# A helical minibinder against a Streptomyces SH3 domain-containing protein

The target is an SH3 domain-containing protein from Streptomyces, and the sequence used here may represent only one of its domains. The binding site lies mainly on its strands, where the hydrophobic W46, W75, I77 and V92 are accompanied by the polar R78, Q90 and R98. A loop bearing V94 and A95 and a helical segment bearing R42 and L45 complete the site.

Target sequence: MRGLRPALIGAGIAGALMAAASTAPAQAVSSPAAATHVSPARALLWIPSTGGWIKTCKESTCSKVVYAANRDQLWGIRYENNRFGNRWYQVVTVAGDRGWIWCGNTEAPCHD

Starting sequence of the 66-residue binder: DEELRRLQVAAFREYYRRVRRNGPTPSSLALLRALRDVMEDEFGDYPGFLSELDAAIAEVEAELAQ

Predicted structure:
């Protein structure tokens, strides 16, 4: 994992032009980091919701897909920061819905 | 993405063991299908993994048809 471009976990992000959208973390500026490594084991464990909408994209204004009730277990795929620097998790519900949930509506970390 | 891929494979295998132990449901089939689609979309073709997902889905489909 050394030399891993942190981009890896937010792989889709890391390549991203969105590096420019990162408003907070200076670390994201270096070629990789950024993206930042959440512990992969925790990212792959069932992520408990604390109550919040799963949405079609990584912003609060995105369309709603399905509500994830408190204690719902979500299959975590990866996370990415949106253009405001807020972490969102890409998840799949036990019913098979897919989308993005803001980290603050989960027990998963919002920061490394 | 190699680390993420390996972790997804491990998580899938653990989940699928539970599905087989506890018996599949329509929800477990829906989740497996969604995972298959997401893994293909996000990580491309992992020759062993997508085949493994397809096999699991077929097995669950067959069991639910009983």
């Amino acid at each position: 994992m050394r030399g891993l471009r942190p981009a890896l976990i937010g792989a889709g992000i890391a390549g991203a032009l969105m590096a420019a959208a990162s408003t907070a973390p200076a670390q994201a500026v270096s070629s990789p980091a950024a993206a930042t490594h959440v512990s992969p084991a925790r990212a792959l464990l069932w992520i408990p919701s604390t109550g919040g909408w799963i949405k079609t994209c990584k912003e609060s204004t995105c369309s709603k897909v399905v509500y994830a009730a408190n204690r719902d277990q979500l299959w975590g795929i990866r996370y990415e920061n949106n253009r405001f620097g807020n972490r969102w998790y890409q998840v799949v519900t036990v019913a098979g819905d897919r989308g993005w949930i803001w980290c603050g509506n989960t027990e998963a970390p919002c920061h490394d | 993405d190699e680390e993420l891929r390996r972790l997804q494979v491990a998580a899938f295998r653990e989940y699928y063991r539970r599905v087989r132990r506890n018996g599949p449901t329509p929800s477990s089939l829906a989740l497996l299908r969604a995972l298959r689609d997401v893994m293909e979309d996000e990580f491309g073709d992992y020759p062993g993994f997508l085949s493994e997902l397809d096999a699991a889905i077929a097995e669950v489909e067959a069991e639910l048809a009983q």

Every structure and every verdict on binding below comes from computational prediction, not from measurement.

The starting binder meets the target with two helices. On helix 1, L7 touches target L44, A11 lies against target W75, and Y15 rests on target W46 and W75, while Q8 hydrogen-bonds to target W75 and the backbone of G76 and I77. On helix 2, L31, A34, L35, V38 and F43 cover the target's V92, G96, W75 and I77, and D41 and E42 form salt bridges with its R98 and R78. Each mutant is made from, and compared with, the current lead, which is initially this design.

## Helix 1 and the target's tryptophans

The mutant Y15→R is a poorer predicted binder than the starting design. Arginine still reaches target W46 and W75, but the binder settles differently. Binder Q8 loses its hydrogen bond to target W75 and its contact with I77, and binder A11 leaves W75. New contacts from binder L4, V38 and E42 to target A41, V92 and I77, respectively, evidently do not compensate. Arginine can stack on tryptophan, but its flexible chain may position the helix less well than a tyrosine ring.

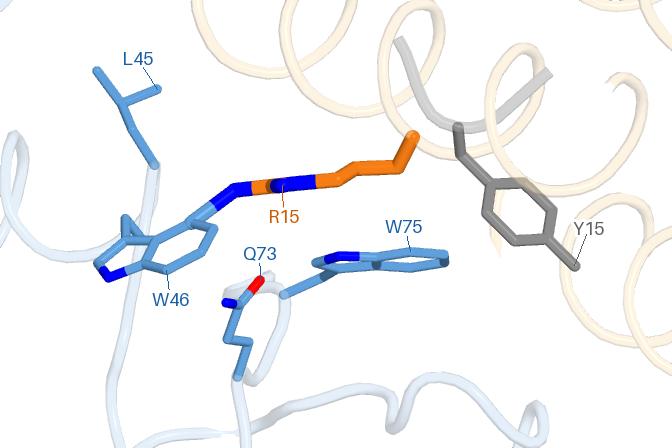
Y15→R near target L45, W46, Q73 and W75, with the old binder laid onto the new pose, the old side chain in gray, the new one in orange and target residues in blue. Dashes in these pictures mark polar contacts in a single prediction; the discussion ignores those that don't recur across predictions.

With A11→G, predicted binding is stronger, and this mutant becomes the current lead. The alanine methyl group rested on target W75, whereas glycine only grazes L45 and W75. Glycine usually costs a helix some stability, so the gain may mean that the methyl group slightly crowded the tryptophan, although the contacts do not establish this.

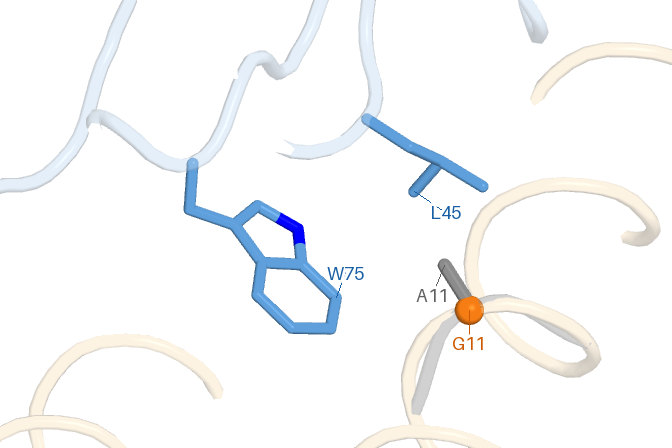
A11→G beside target L45 and W75, with the old binder superposed on the new pose.

Y15→W is strongly disfavored by the calculation. Tyrosine lay across target W46 and W75, but the mutant cannot be placed reliably on the target. The larger indole may not fit the same space. Together with the arginine result, this suggests that the position needs a particular shape as well as a flat group.

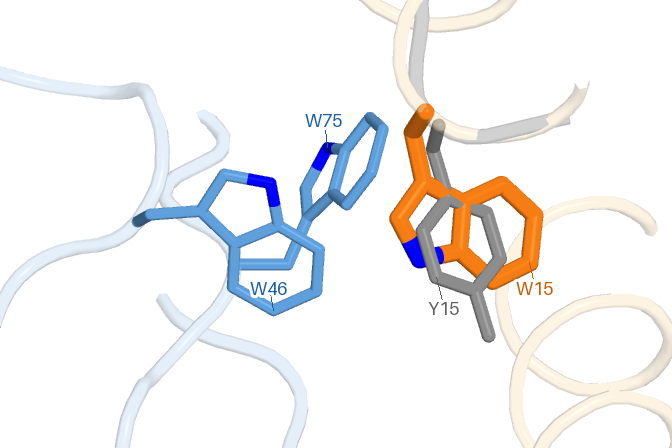
Y15→W near target W46 and W75, with the mutant laid onto the earlier design's pose.

The predicted effect of F12→M is also strongly negative. Binder F12 only brushes target W75, yet with methionine no dependable complex emerges. So slight a contact hardly explains the loss; the rigid ring may instead support the binder's own core or neighboring interface side chains.

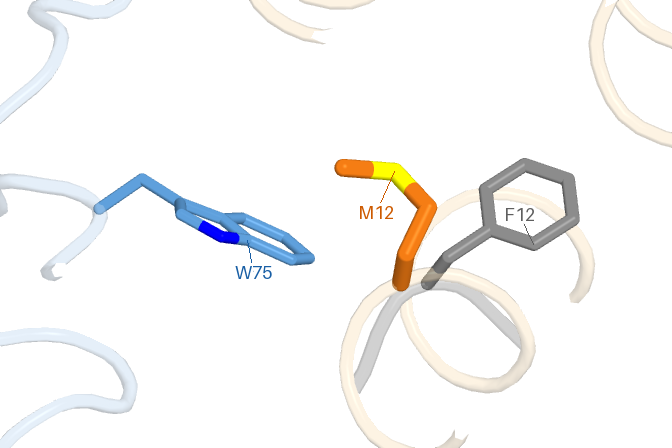
F12→M beside target W75, with the mutant placed in the earlier design's pose.

## The W75 patch and its surroundings

The L35→K mutant is predicted to bind far more weakly. Leucine on helix 2 lay against target W75, and with lysine the binding mode becomes uncertain. A likely cause is the cost of stripping water from a charged amino group at a hydrophobic patch.

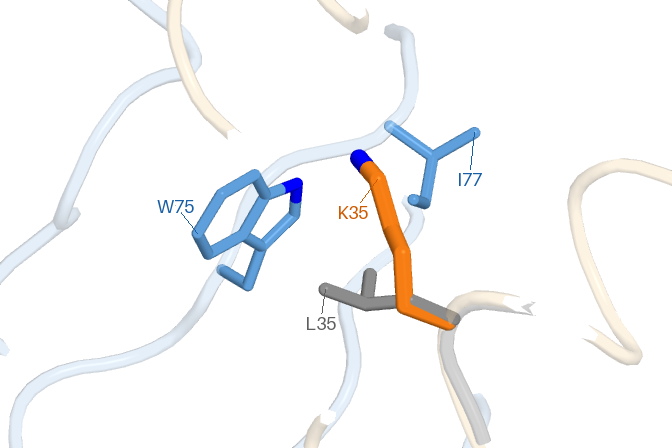
L35→K near target W75 and I77, with the mutant laid onto the earlier design's pose.

Y46→F gives a better predicted binder and is carried forward with G11 in the current lead. Neither residue at this binder loop position touches the target consistently, although a contact appears between binder L7 and target R42. Removing the hydroxyl may improve the loop's packing within the binder, but any such effect is indirect and unproven.

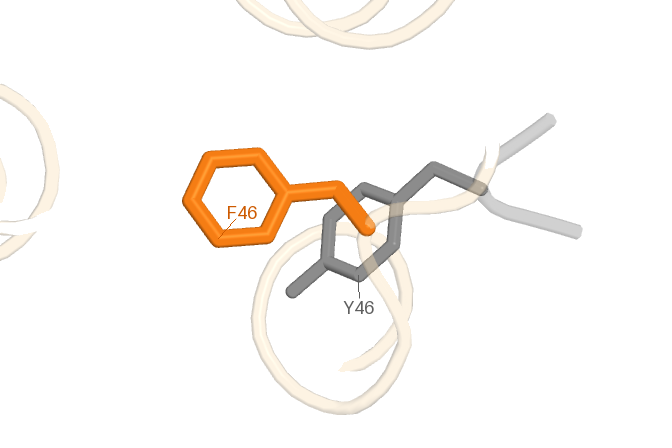
Y46→F in the binder, with no target residue close enough to be drawn.

Predicted binding is essentially unchanged by E14→R, so the current lead keeps its glutamate. That residue had no lasting partner on the target, and arginine merely skims target L45, while binder L7 loses touch with target R42. Tolerance of a charge reversal suggests a position that remains largely in solvent.

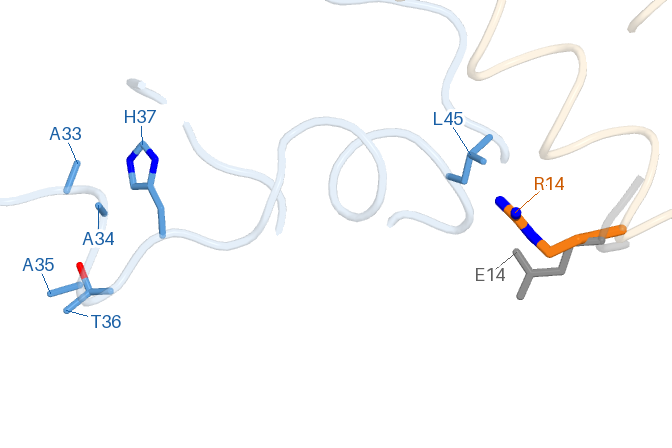
E14→R with target A33 to H37 and L45.

L31→Y yields a much poorer predicted binder. Leucine rested on target V92, whereas tyrosine lies against W75, T93 and V94. Elsewhere, binder Q8 loses contact with target I77, and binder Y15 with target W75. The new side chain thus seems to take up its place at the expense of helix 1, perhaps because its polar tip is hard to accommodate there.

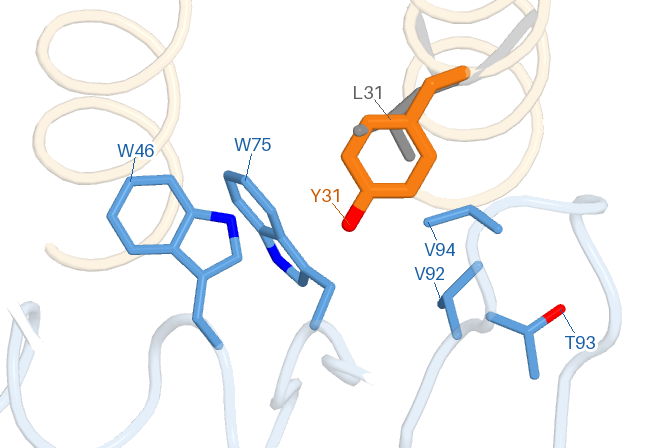
L31→Y among target W46, W75, V92, T93 and V94, with the old binder laid onto the new pose.

For E14→Y, predicted binding is much weaker. Where glutamate had no regular contact, tyrosine leans on target R42, and binder L7 no longer does. The L7 contact also disappeared with the neutral E14→R change, so its loss is an insufficient explanation. A rigid ring may suit this edge less well than a flexible, charged chain.

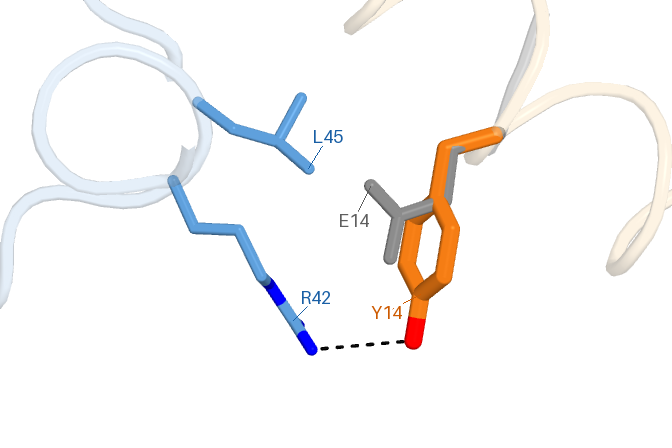
E14→Y near target R42 and L45, with the old binder superposed on the new pose.

Y15→R, now made in the current lead containing G11 and F46, is strongly disfavored by the calculation. Arginine keeps target W75 but gives up W46, and hydrogen-bonds to the backbone of T93. The binder moves, bringing its F12, L31 and E42 against target V92, A95 and I77, respectively, and separating its L7 from target R42. As before, binder Q8 loses its hydrogen bond to target W75 and its contact with I77. The repetition suggests that tyrosine helps hold helix 1 where Q8 can engage.

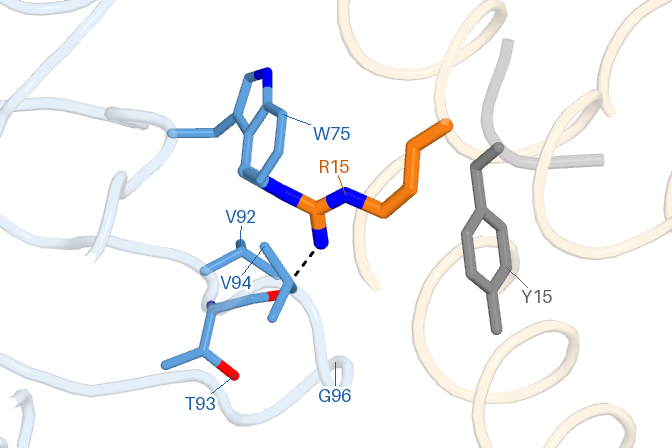
Y15→R with target W75, V92, T93, V94 and G96, the old binder laid onto the new pose.

The change R18→Y has a large negative effect on predicted binding. Neither side chain maintains contact with the target, yet the binder is repositioned and its E42 no longer lies against target Q90. The contacts leave the cause unclear, though replacing a soluble, helix-favoring residue with an aromatic one could disturb the binder itself.

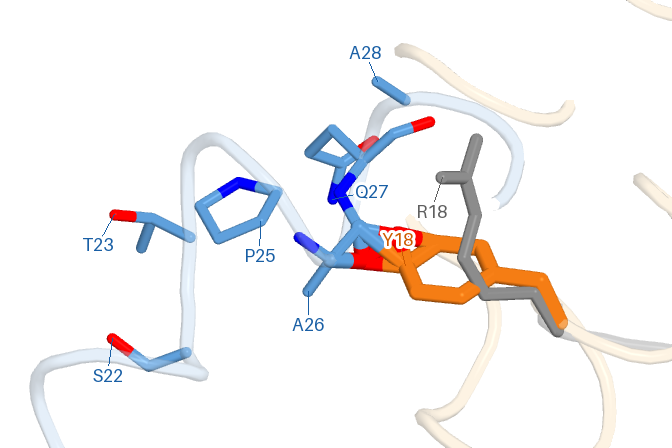
R18→Y near target S22, T23 and P25 to A28, with the old binder laid onto the new pose.

## Helix 2 along the strands

V38→H is predicted to bind much more weakly. Valine fitted against target I77 and R98, but the histidine mutant has no trustworthy placement. The imidazole is both larger and more polar, and probably suits neither the space nor the hydrophobic surface of the isoleucine.

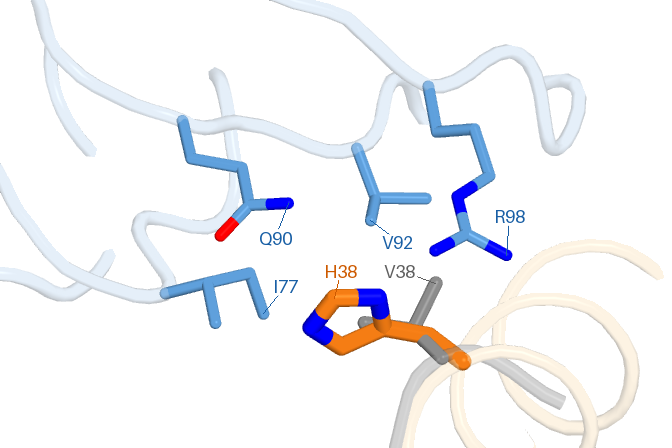
V38→H among target I77, Q90, V92 and R98, with the mutant laid onto the earlier design's pose.

The double mutant R18→F/D41→E is a far poorer predicted binder. Binder position 18 remains away from the target, and E41 preserves the salt bridge that D41 made with target R98, so the contacts do not account for the decline. The earlier R18→Y result casts suspicion on the aromatic residue, but the longer acid may also contribute, since neither change is tested alone.

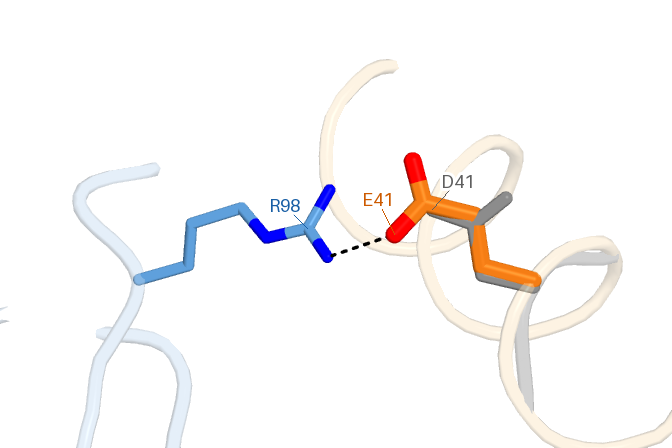
The D41→E change opposite target R98, with the old binder superposed on the new pose.

With A34→W, predicted binding is far weaker. Alanine sat against target G96, and tryptophan leaves the complex without a well-defined arrangement. Because glycine has no side chain, a helix can approach it closely, and an indole would plausibly force the surfaces apart.

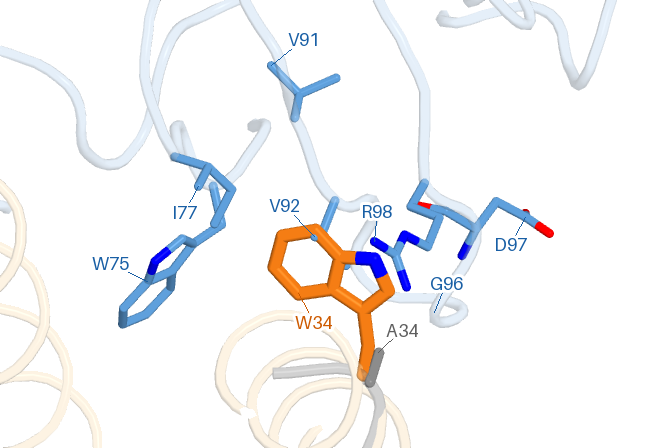
A34→W near target W75, I77, V91, V92 and G96 to R98, with the mutant placed in the earlier design's pose.

The calculation strongly disfavors L35→F. Phenylalanine touches target W75 just as leucine did, and the only contact lost, between binder L7 and target R42, says little about the size of the effect. Since lysine also fares badly here, the position appears to need leucine's shape as well as its hydrophobicity.

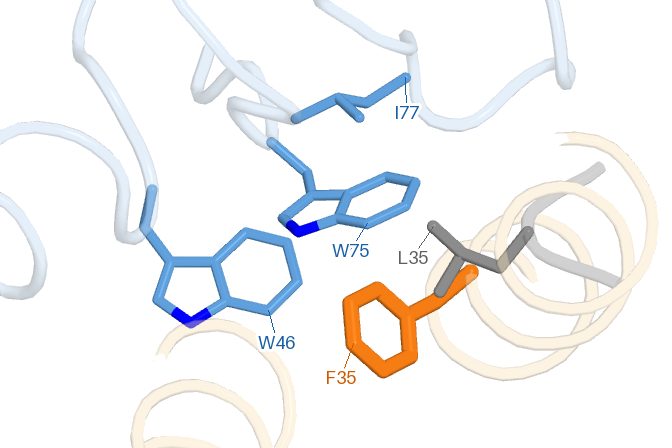
L35→F with target W46, W75 and I77.

## The ends of the helices

E3→Q makes little difference to predicted binding and is not retained. Neither residue engages the target steadily, so the charge at this position near the binder's N-terminus seems unimportant. Binder L7 again separates from target R42 without an evident penalty.

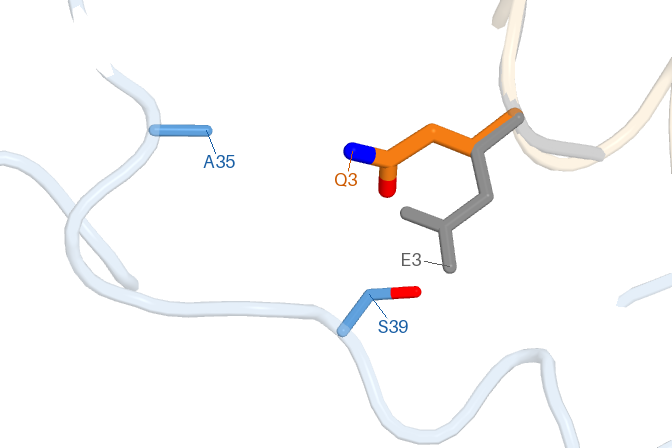
E3→Q near target A35 and S39, with the old binder laid onto the new pose.

The F43→V mutant is a much poorer predicted binder. In the current lead, phenylalanine covers target I77 and R78; with valine, no reliable binding arrangement is found. The short, branched side chain probably cannot span that surface, and it is also less suited to a helix.

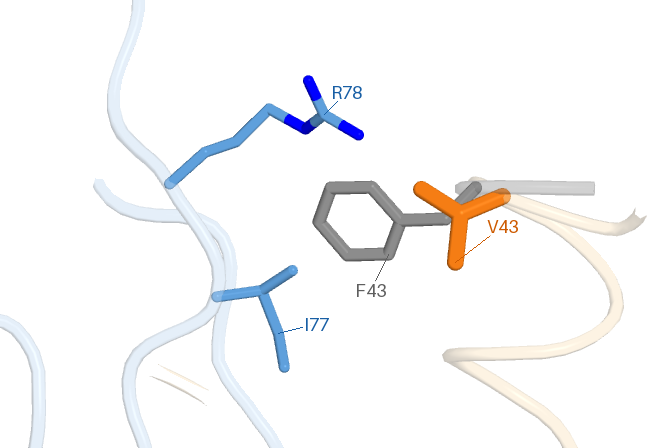
F43→V beside target I77 and R78, with the mutant laid onto the earlier design's pose.

The double mutant R5→M/L31→F is predicted to bind more tightly and becomes the current lead. Binder position 5 has no persistent target contact before or after. At position 31, phenylalanine keeps leucine's contact with target V92 and extends to W75 and V94, while binder L7 releases target R42. The broader hydrophobic contact is a plausible source of the gain, although it cannot be separated from the effect of M5. Unlike tyrosine, phenylalanine has no hydroxyl to accommodate, and in this mutant binder Y15 stays on target W75.

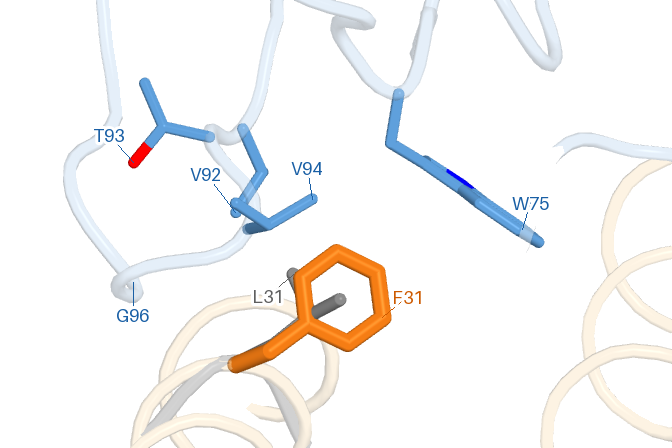
The L31→F change among target W75, V92, T93, V94 and G96, with the old binder laid onto the new pose.

## The resulting interface

The best design overall carries R5→M/A11→G/L31→F/Y46→F. It is a far better predicted binder than the starting design, and its interface is modelled with confidence. That interface also includes a hydrogen bond from binder S27 to the backbone of target V94 and a contact between binder M39 and target I77.

Final binder sequence: DEELMRLQVAGFREYYRRVRRNGPTPSSLAFLRALRDVMEDEFGDFPGFLSELDAAIAEVEAELAQ

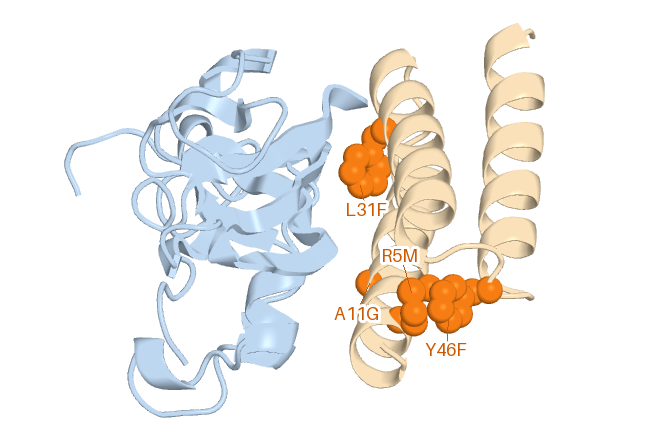
The whole final complex, with the target in pale blue, the binder in pale orange and the side chains that differ from the start as orange spheres.

## What the target asks of a binder

The predictions favor a closely fitted hydrophobic surface around target W75, I77 and V92. On the binder, this means tyrosine at position 15 across the two tryptophans, leucine at 35, compact residues at 34 and 38, and phenylalanine at 43. Glycine is preferred to alanine at 11, and phenylalanine at 31 is favored at least in combination with M5. Phenylalanines at 12 and 46 appear to help indirectly.

Polar contacts frame this surface. Binder Q8 hydrogen-bonds to target W75 and the G76 backbone, D41 pairs with target R98, and E42 with target R78 and Q90. These persist in the best design, although none of the three positions is changed in isolation.

The calculations argue against charged residues at binder positions 15 and 35, larger rings at 15, 34, 35 and 38, tyrosine at 31, and smaller or more flexible replacements for F12 and F43. They also disfavor the aromatic residues tried at the peripheral positions 14 and 18. Additional contacts alone do not ensure stronger predicted binding, and the favored designs preserve the placement of both helices around target W75.